The target is a DUF6894 domain-containing protein from Methylobacterium durans.

Target sequence: MGRYFFDLHEDDLTISDTVGEDLADRENAGHRASYILTQIAGDAPLTDGGKRLSATVRDEANRIVFTATLNIVGEWGELGTEPFG

Starting antibody Fv, numbered sequentially along each chain: VH: DVQLQESGPSLVKPSQTLSLTCSVTGDSVTDIMWSWIRKFPGNRLEYMGFVFYKSLIDYNPSLKSRISITRDTSKNQYYLDLNSVTTEDTATYYCANLKYHYWGQGTLVTVSA VL: DIVLTQSPATLSVTPGNSVSLSCRASQSVKYYLHWYQQKSHESPRLLIKYAYMRESGIPSRFSGSGSGTDFTLSINSVETEDFGMYFCQQGQLSGTTFGGGTKLEIK

Predicted structure:
Amino acid sequence: MGRYFFDLHEDDLTISDTVGEDLADRENAGHRASYILTQIAGDAPLTDGGKRLSATVRDEANRIVFTATLNIVGEWGELGTEPFG
Amino acid sequence: DVQLQESGPSLVKPSQTLSLTCSVTGDSVTDIMWSWIRKFPGNRLEYMGFVFYKSLIDYNPSLKSRISITRDTSKNQYYLDLNSVTTEDTATYYCANLKYHYWGQGTLVTVSA
Amino acid sequence: DIVLTQSPATLSVTPGNSVSLSCRASQSVKYYLHWYQQKSHESPRLLIKYAYMRESGIPSRFSGSGSGTDFTLSINSVETEDFGMYFCQQGQLSGTTFGGGTKLEIK
């Protein structure tokens, strides 16, 4: 049983978790971070950089014990493609 | 379909705490991201903050010292407390999910003596 | 905070004509810019998400364009039900802000 903190990142924007959650171990914290990340993901704009989201898990000693990253990258085929807009 | 409904007092005296409830109904996931937004006279919208999951909270820095957003998942409700209100807090208050673009109907709260 | 500046503040138009509404961000928001319509006594209604993606059920006369710092909402052949307030909004997680709005009114 340990207390873990989940920080969210969307590009340069960050939400820091100051309260944390008690979980059985770091593996459960890693699964929780992945779950949180998939719940935030939504429609992605079709851009050169795509959409990048990440969640970092910190323990009570403020060490990063896990990072989950979601990247969505889209590419148009040759037929019927228009630039955004 | 997801429905959001604000409830609470329509009149609050200065220096008191404004407390509102957002009730969420429908067959969509309701635990993802729950936001409060307000619209002032003159049509200016202000993001106030959100709560996500258990304890992931974001507040507008201009409100950070006075605001609290909490939730009760057993009731499918989330709450706004705004402390030490003044007449400048008179606004229509909306609960919303800005990820999936659900908005409540809004509730007008007037702060006056 | 990222400031969104909408212009003009008020736009008067005769139904049937076309208009463009501007939203400028104080720094790049890439494509994370959304447009809402709000009529009197109603909740905001999403028109365009991610700069250009029209929401389901929104008439094709509405379109969005732009990226980075300069964004435009276009309404071709304005109809009487289109009059009201239009807001741009950036962000989905931290740092969400709204523009000051453009009032679209009958000329």
């Amino acid at each position: 049983m340990g207390r873990y903190f989940f920080d969210l990142h969307e590009d340069d924007l960050t939400i820091s978790d100051t309260v944390g959650e008690d979980l059985a171990d770091r593996e459960n914290a890693g699964h929780r971070a992945s779950y949180i990340l998939t719940q935030i993901a939504g429609d992605a704009p079709l851009t050169d950089g795509g959409k990048r989201l990440s969640a970092t898990v910190r323990d009570e000693a403020n060490r990063i014990v896990f990072t989950a990253t979601l990247n969505i990258v889209g590419e148009w085929g040759e037929l019927g493609t228009e630039p955004f807009g | 379909d997801v429905q959001l409904q604000e409830s609470g007092p329509s009149l609050v005296k200065p220096s008191q705490t404004l407390s509102l409830t957002c009730s969420v109904t429908g067959d969509s996931v309701t635990d993802i991201m729950w936001s409060w937004i307000r619209k002032f006279p003159g049509n200016r919208l202000e993001y106030m903050g959100f709560v996500f999951y258990k304890s992931l909270i974001d507040y507008n820095p201009s409100l950070k010292s006075r605001i609290s957003i909490t939730r009760d998942t057993s009731k499918n409700q989330y709450y706004l407390d705004l402390n030490s209100v003044t007449t400048e807090d008179t606004a229509t208050y909306y609960c919303a999910n800005l990820k999936y673009h659900y908005w409540g109907q809004g509730t007008l709260v007037t702060v006056s003596a | 905070d990222i400031v969104l500046t909408q212009s003009p503040a008020t736009l008067s138009v005769t139904p049937g004509n076309s208009v463009s509404l501007s939203c400028r961000a104080s720094q790049s928001v890439k494509y994370y810019l959304h447009w809402y319509q709000q009529k009197s006594h109603e909740s905001p209604r999403l028109l365009i998400k991610y700069a250009y993606m029209r929401e389901s059920g929104i008439p094709s006369r509405f379109s969005g364009s732009g990226s980075g710092t300069d964004f435009t909402l276009s309404i071709n052949s304005v109809e009487t039900e289109d009059f009201g307030m239009y807001f741009c909004q950036q962000g989905q997680l931290s740092g969400t802000t709204f523009g000051g709005g453009t009032k679209l009114e009958i000329k």

Every structure and binding outcome here is computed, and nothing has been measured.

## Variant 1

What do heavy-chain Y53G and light-chain G91A and S94L do?

Prediction: Binding is about unchanged. Glycine gives up the tyrosine's packing against target Glu21, Arg32 and Ile36, while light-chain Leu94 adds target Leu8 and Glu10 to its contacts. Loss and gain may cancel.

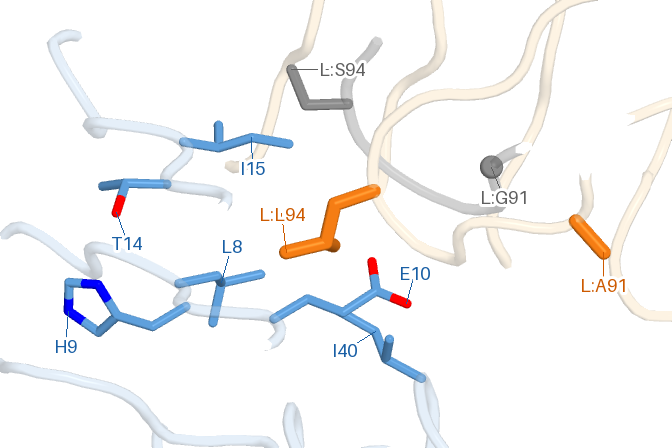
Light-chain S94L and G91A (old side chains gray, new orange), with target Leu8, Glu10 and Ile15 (blue). Only one of the repeated predictions is pictured each time, with dashes for its possible hydrogen bonds; the discussion ignores those that don't recur across predictions.

## Variant 2

How about heavy-chain S55Y with light-chain L93V?

Prediction: This comes out behind the start, with no reliable docking. The serine's hydrogen bond to target Asp17, or the leucine's packing against target Ile15 and Ile40, may be missed.

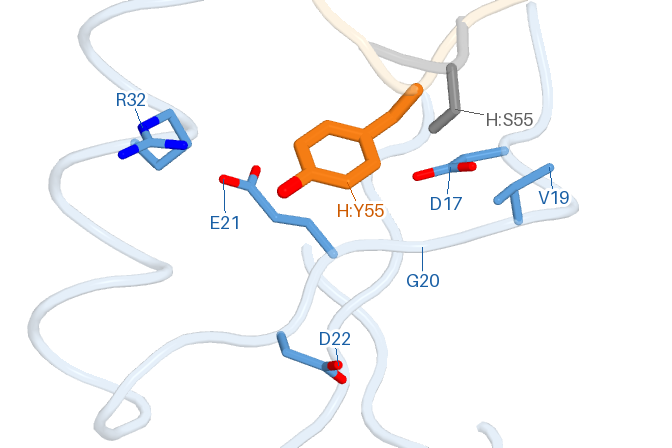
Heavy-chain S55Y overlaid on the earlier pose, with target Asp17 and Val19.

## Variant 3

What follows from heavy-chain F52M and K99V plus light-chain Y50L?

Prediction: Binding is improved, making this the best design so far. Heavy-chain Val99 rests against target Ile40, replacing a positive charge near target Lys51 and plausibly easing repulsion. Light-chain Leu50 lies along target Asp43, Ala44 and Pro45, while heavy-chain Met52 touches less than the phenylalanine did. No single mutation can be credited.

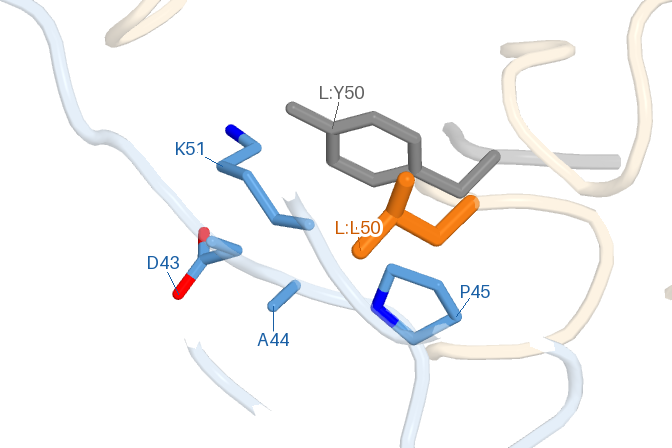
Light-chain Y50L with target Asp43, Ala44 and Pro45.

## Variant 4

What if light-chain L50S and Y52V are added?

Prediction: The complex is strongly destabilized. Of the leucine's target partners, serine keeps only Pro45, and valine cannot make the tyrosine's hydrogen bond to the target's Leu46 backbone.

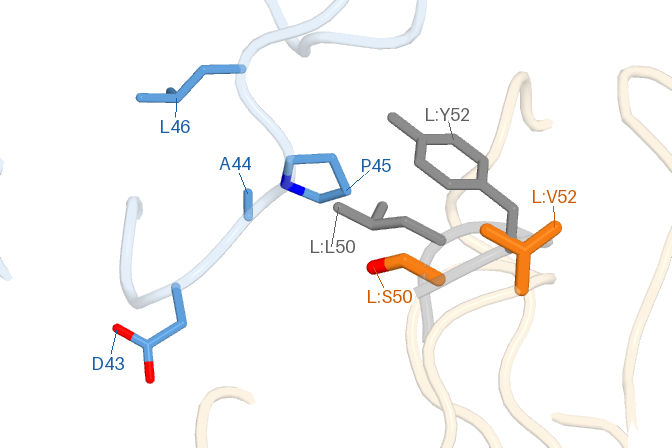
Light-chain L50S and Y52V with target Asp43 through Leu46.

## Variant 5

How do heavy-chain Y53F, S55M and D58M fare?

Prediction: They fall far behind the best design so far. Phenylalanine lacks the hydroxyl for hydrogen bonding to target Arg32, but the modelled complex is too uncertain to establish a cause.

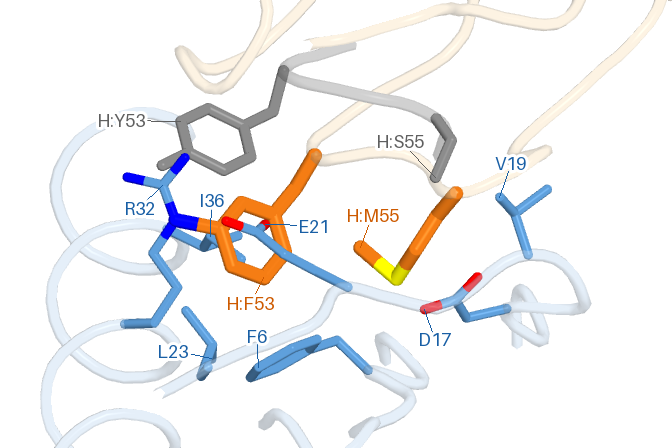
Heavy-chain Y53F and S55M with target Val19, Glu21 and Arg32.

## Variant 6

And heavy-chain F50T with light-chain S94D?

Prediction: This is a much poorer predicted binder, with no dependable placement. Both original residues touch target Ile15, a hydrophobic strand residue that probably suits polar replacements badly.

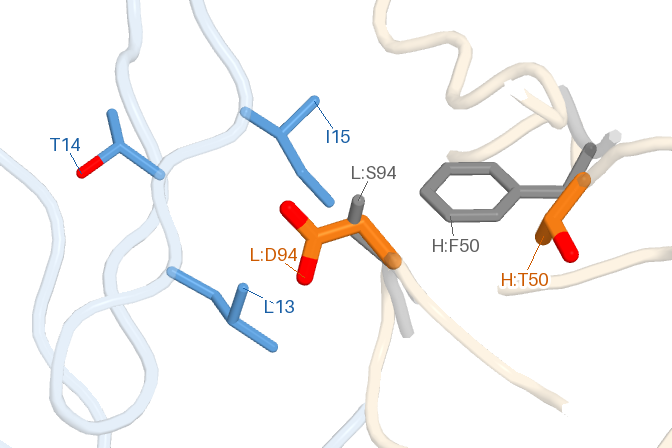
Light-chain S94D and heavy-chain F50T overlaid on the earlier pose, with target Leu13 through Ile15.

## Variant 7

What do heavy-chain F50L and Y53R change?

Prediction: Binding is sharply reduced, and the docking is uncertain. Arginine may be repelled by target Arg32, and leucine may cover target Ile15 less well than a ring.

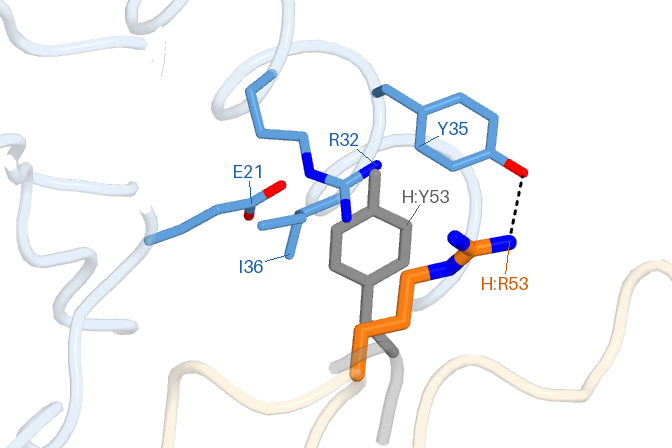
Heavy-chain Y53R with target Glu21, Arg32 and Ile36.

## Variant 8

Where do heavy-chain M52V and light-chain S94K land?

Prediction: They come out ahead, giving a new best design so far. Light-chain Lys94 trades the serine's contact with target Ile15 for packing against target Leu13 and a hydrogen bond to the neighboring Thr14 backbone. Its longer reach may help. Heavy-chain Val52 only grazes target Leu8, Ile36 and Ile40, so its contacts explain no benefit.

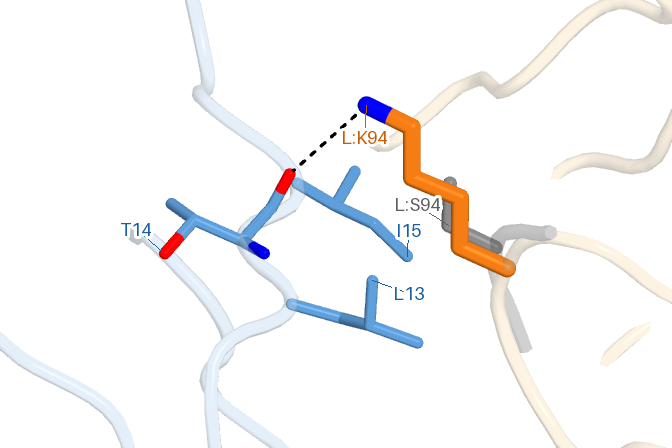
Light-chain S94K with target Leu13, Thr14 and Ile15.

## Variant 9

What happens with heavy-chain Y53F and V99K plus light-chain L50Y?

Prediction: Binding is greatly reduced. Without its hydroxyl, heavy-chain Phe53 loses hydrogen bonds to target Glu21 and Arg32, and heavy-chain Lys99 again sits near the like charge of target Lys51. Either could hurt. Light-chain Tyr50 keeps the leucine's partners.

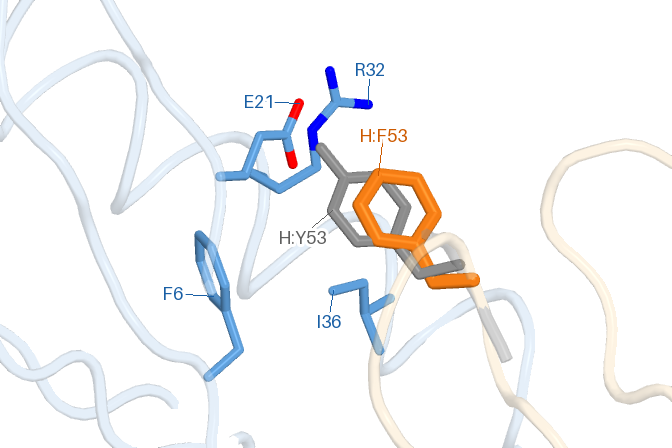
Heavy-chain Y53F with target Glu21, Arg32 and Ile36.

## Variant 10

How does heavy-chain I57V combine with light-chain Y52P and Q92I?

Prediction: The variant is a poorer predicted binder. Proline drops the hydrogen bond to the target's Leu46 backbone, and light-chain Ile92 merely leans on target Lys51, where glutamine made a hydrogen bond. Heavy-chain position 57 stays peripheral.

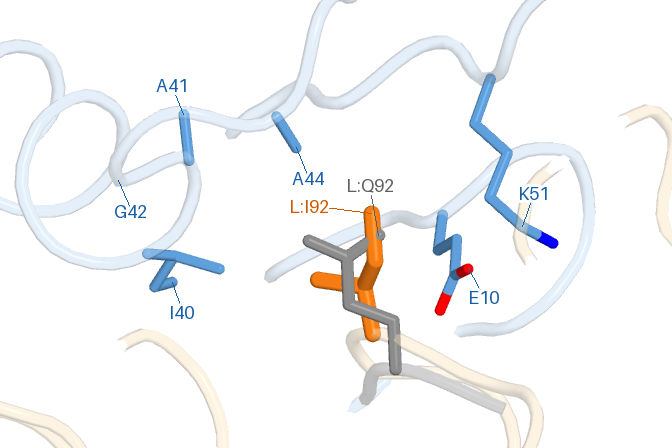
Light-chain Q92I with target Glu10 and Lys51.

## Variant 11

What about heavy-chain D31W and light-chain Q92Y?

Prediction: The pair comes out far behind, without a trustworthy binding mode. Large rings replace residues that hydrogen bond to target Tyr35 and Lys51, and may crowd those sites.

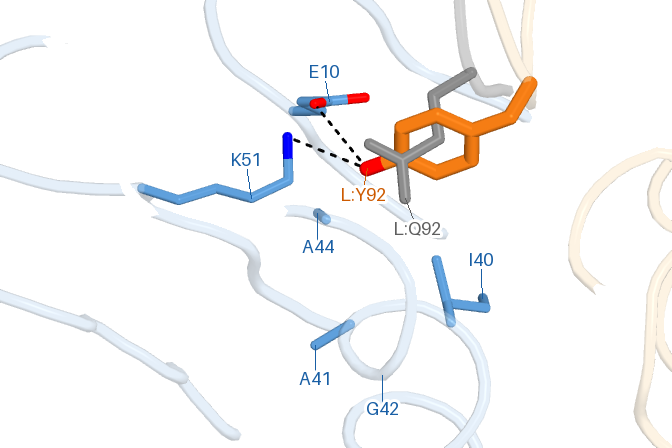
Light-chain Q92Y with target Glu10, Ile40 and Lys51.

## Variant 12

What is the effect of light-chain Y31S, L50F and Q92N?

Prediction: Binding is essentially unchanged, and the mutations are not kept. Phenylalanine covers the same target loop as leucine. Serine loses target Pro45 but hydrogen bonds to target Asp48, while asparagine bonds to target Glu10 in place of Lys51.

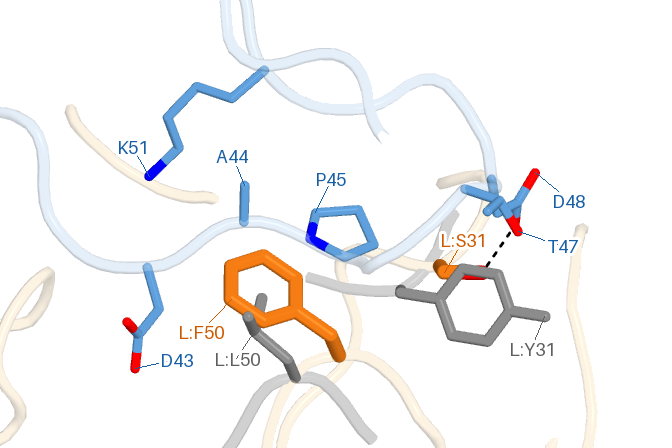
Light-chain L50F and Y31S with target Asp43, Pro45 and Asp48.

## Variant 13

And light-chain Y31H with L50F?

Prediction: This roughly ties with the best design so far, which stays. Histidine keeps target Asp48 but loses Pro45, and phenylalanine again matches leucine's contacts. Both positions seem to allow some variety.

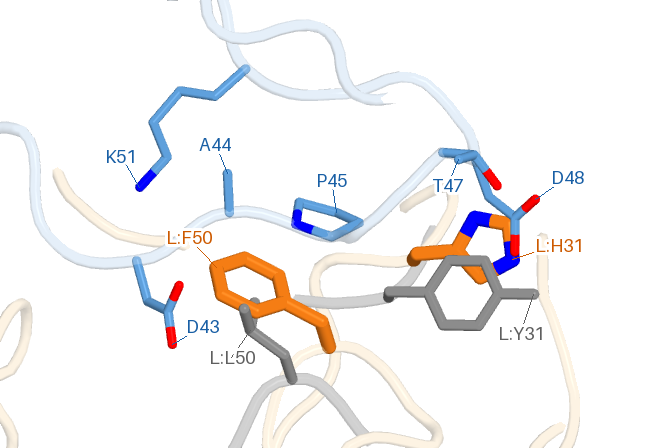
Light-chain L50F and Y31H with target Pro45 and Asp48.

## Variant 14

How do heavy-chain I57N and Y100I fare with light-chain L50Q?

Prediction: They markedly destabilize the complex. Heavy-chain Ile100 loses the tyrosine's hold on target Gly42 and the Gln39 backbone. Light-chain Gln50 exchanges packing along the target loop for a hydrogen bond to its Pro45 backbone, possibly a poor trade.

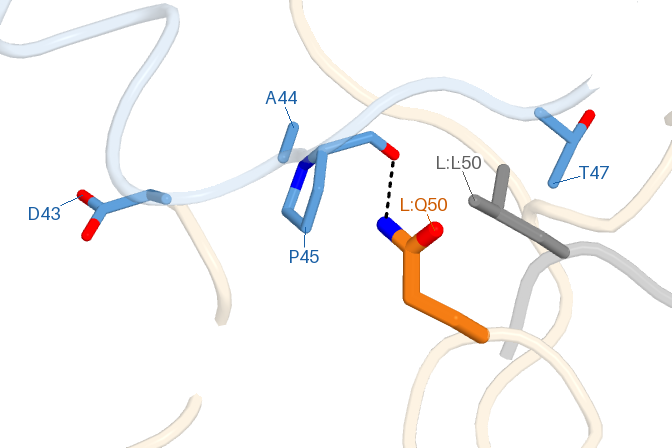
Light-chain L50Q with target Asp43, Ala44 and Pro45.

## Variant 15

What do heavy-chain V99K and light-chain K94S do together?

Prediction: Binding is reduced. Lysine reaches the target's Gln39 backbone but gives up valine's packing against target Ile40. Serine returns to target Ile15, releasing Leu13 and Thr14. At least one of the replaced residues appears useful.

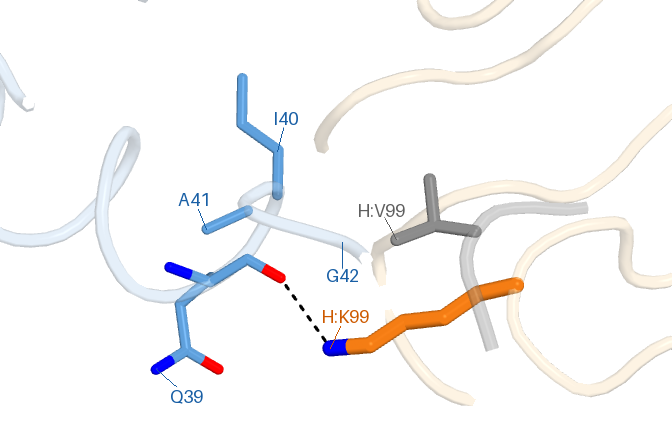
Heavy-chain V99K with target Gln39 and Ile40.

## Variant 16

Where does heavy-chain V52F with light-chain Q92R land?

Prediction: It comes out behind. Phenylalanine restores packing against target Leu8, Ile36, Gln39 and Ile40, and arginine forms a salt bridge with target Glu10. However, arginine also approaches target Lys51, and that repulsion may outweigh the added contacts.

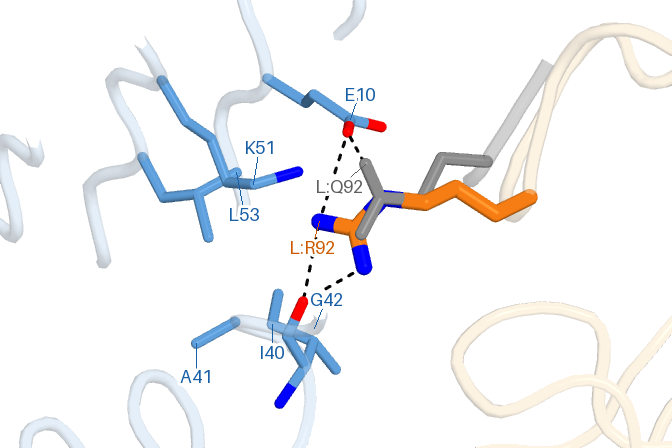
Light-chain Q92R with target Glu10, Ile40 and Lys51.

## Variant 17

What comes of heavy-chain I57V with light-chain K30Y?

Prediction: This is a far poorer predicted binder. Tyrosine settles against target Asp48 and Gly49, the lysine's salt bridge to target Asp11 disappears, and light-chain Tyr31 loses its packing. These changes seem likelier causes than heavy-chain Val57, which only brushes target Ile15.

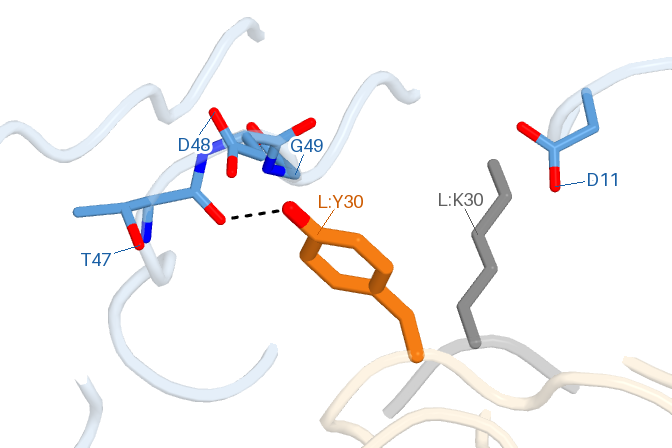
Light-chain K30Y with target Asp11, Asp48 and Gly49.

## Variant 18

How about heavy-chain I32L with light-chain Y32K?

Prediction: The pair stabilizes the complex, and both mutations are kept. Light-chain Lys32 leaves the tyrosine's target partners, Pro45, Gly50 and Lys51, for salt bridges with target Glu10 and Asp11. Heavy-chain Leu32 sits more fully against target Gln39. Together these apparently outweigh a lost salt bridge to target Glu21 and a lost hydrogen bond to target Thr14.

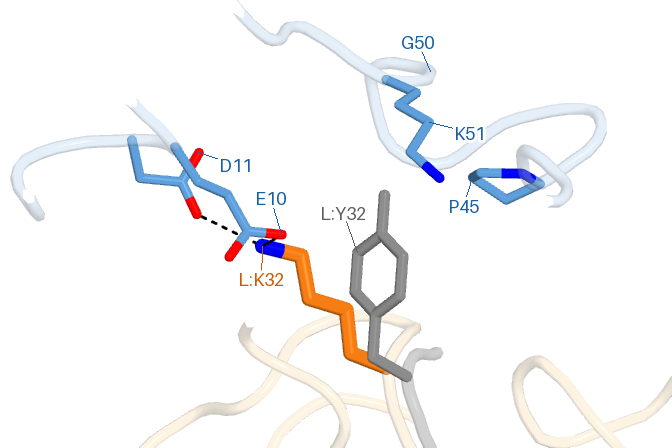
Light-chain Y32K with target Glu10, Asp11 and Lys51.

## The best design

Variant 18 is the best overall, far ahead of the start in the prediction. It carries heavy-chain I32L, F52V and K99V, and light-chain Y32K, Y50L and S94K.

Final sequence: VH: DVQLQESGPSLVKPSQTLSLTCSVTGDSVTDLMWSWIRKFPGNRLEYMGFVVYKSLIDYNPSLKSRISITRDTSKNQYYLDLNSVTTEDTATYYCANLVYHYWGQGTLVTVSA VL: DIVLTQSPATLSVTPGNSVSLSCRASQSVKYKLHWYQQKSHESPRLLIKLAYMRESGIPSRFSGSGSGTDFTLSINSVETEDFGMYFCQQGQLKGTTFGGGTKLEIK

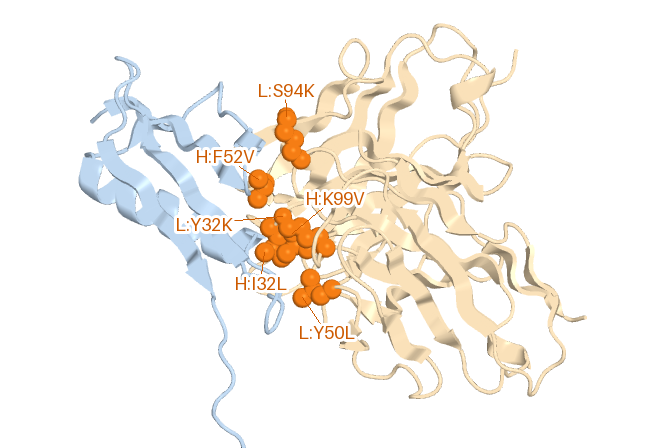
The final complex, with the target pale blue, the binder pale orange and changed side chains as orange spheres.

## What this target wants

Because mutations always come in groups, these preferences are inferences. The predictions favor carefully placed positive charge: light-chain Lys30 and Lys32 at the target's acidic Glu10 and Asp11 patch, and light-chain Lys49 at target Asp43. Lysine also appears to suit light-chain position 94, where it reaches target Leu13.

They favor hydrophobic packing from heavy-chain Val99 on target Ile40, heavy-chain Phe50 on target Ile15, and leucine or phenylalanine at light-chain position 50 along the target's Asp43 to Pro45 loop. Heavy-chain Leu56, never varied, covers target Phe6, Leu8 and Ile36, and a small valine suffices at heavy-chain position 52.

Heavy-chain Tyr100 and light-chain Tyr52 seem worth keeping for their hydrogen bonds to the target backbone. Heavy-chain Tyr53 is less clear: variants with phenylalanine or arginine fall far behind, yet one with glycine ties.

The predictions disfavor positive charge near target Lys51, as from heavy-chain Lys99 or light-chain Arg92, and polar replacements such as serine or glutamine at light-chain position 50 or threonine at heavy-chain position 50.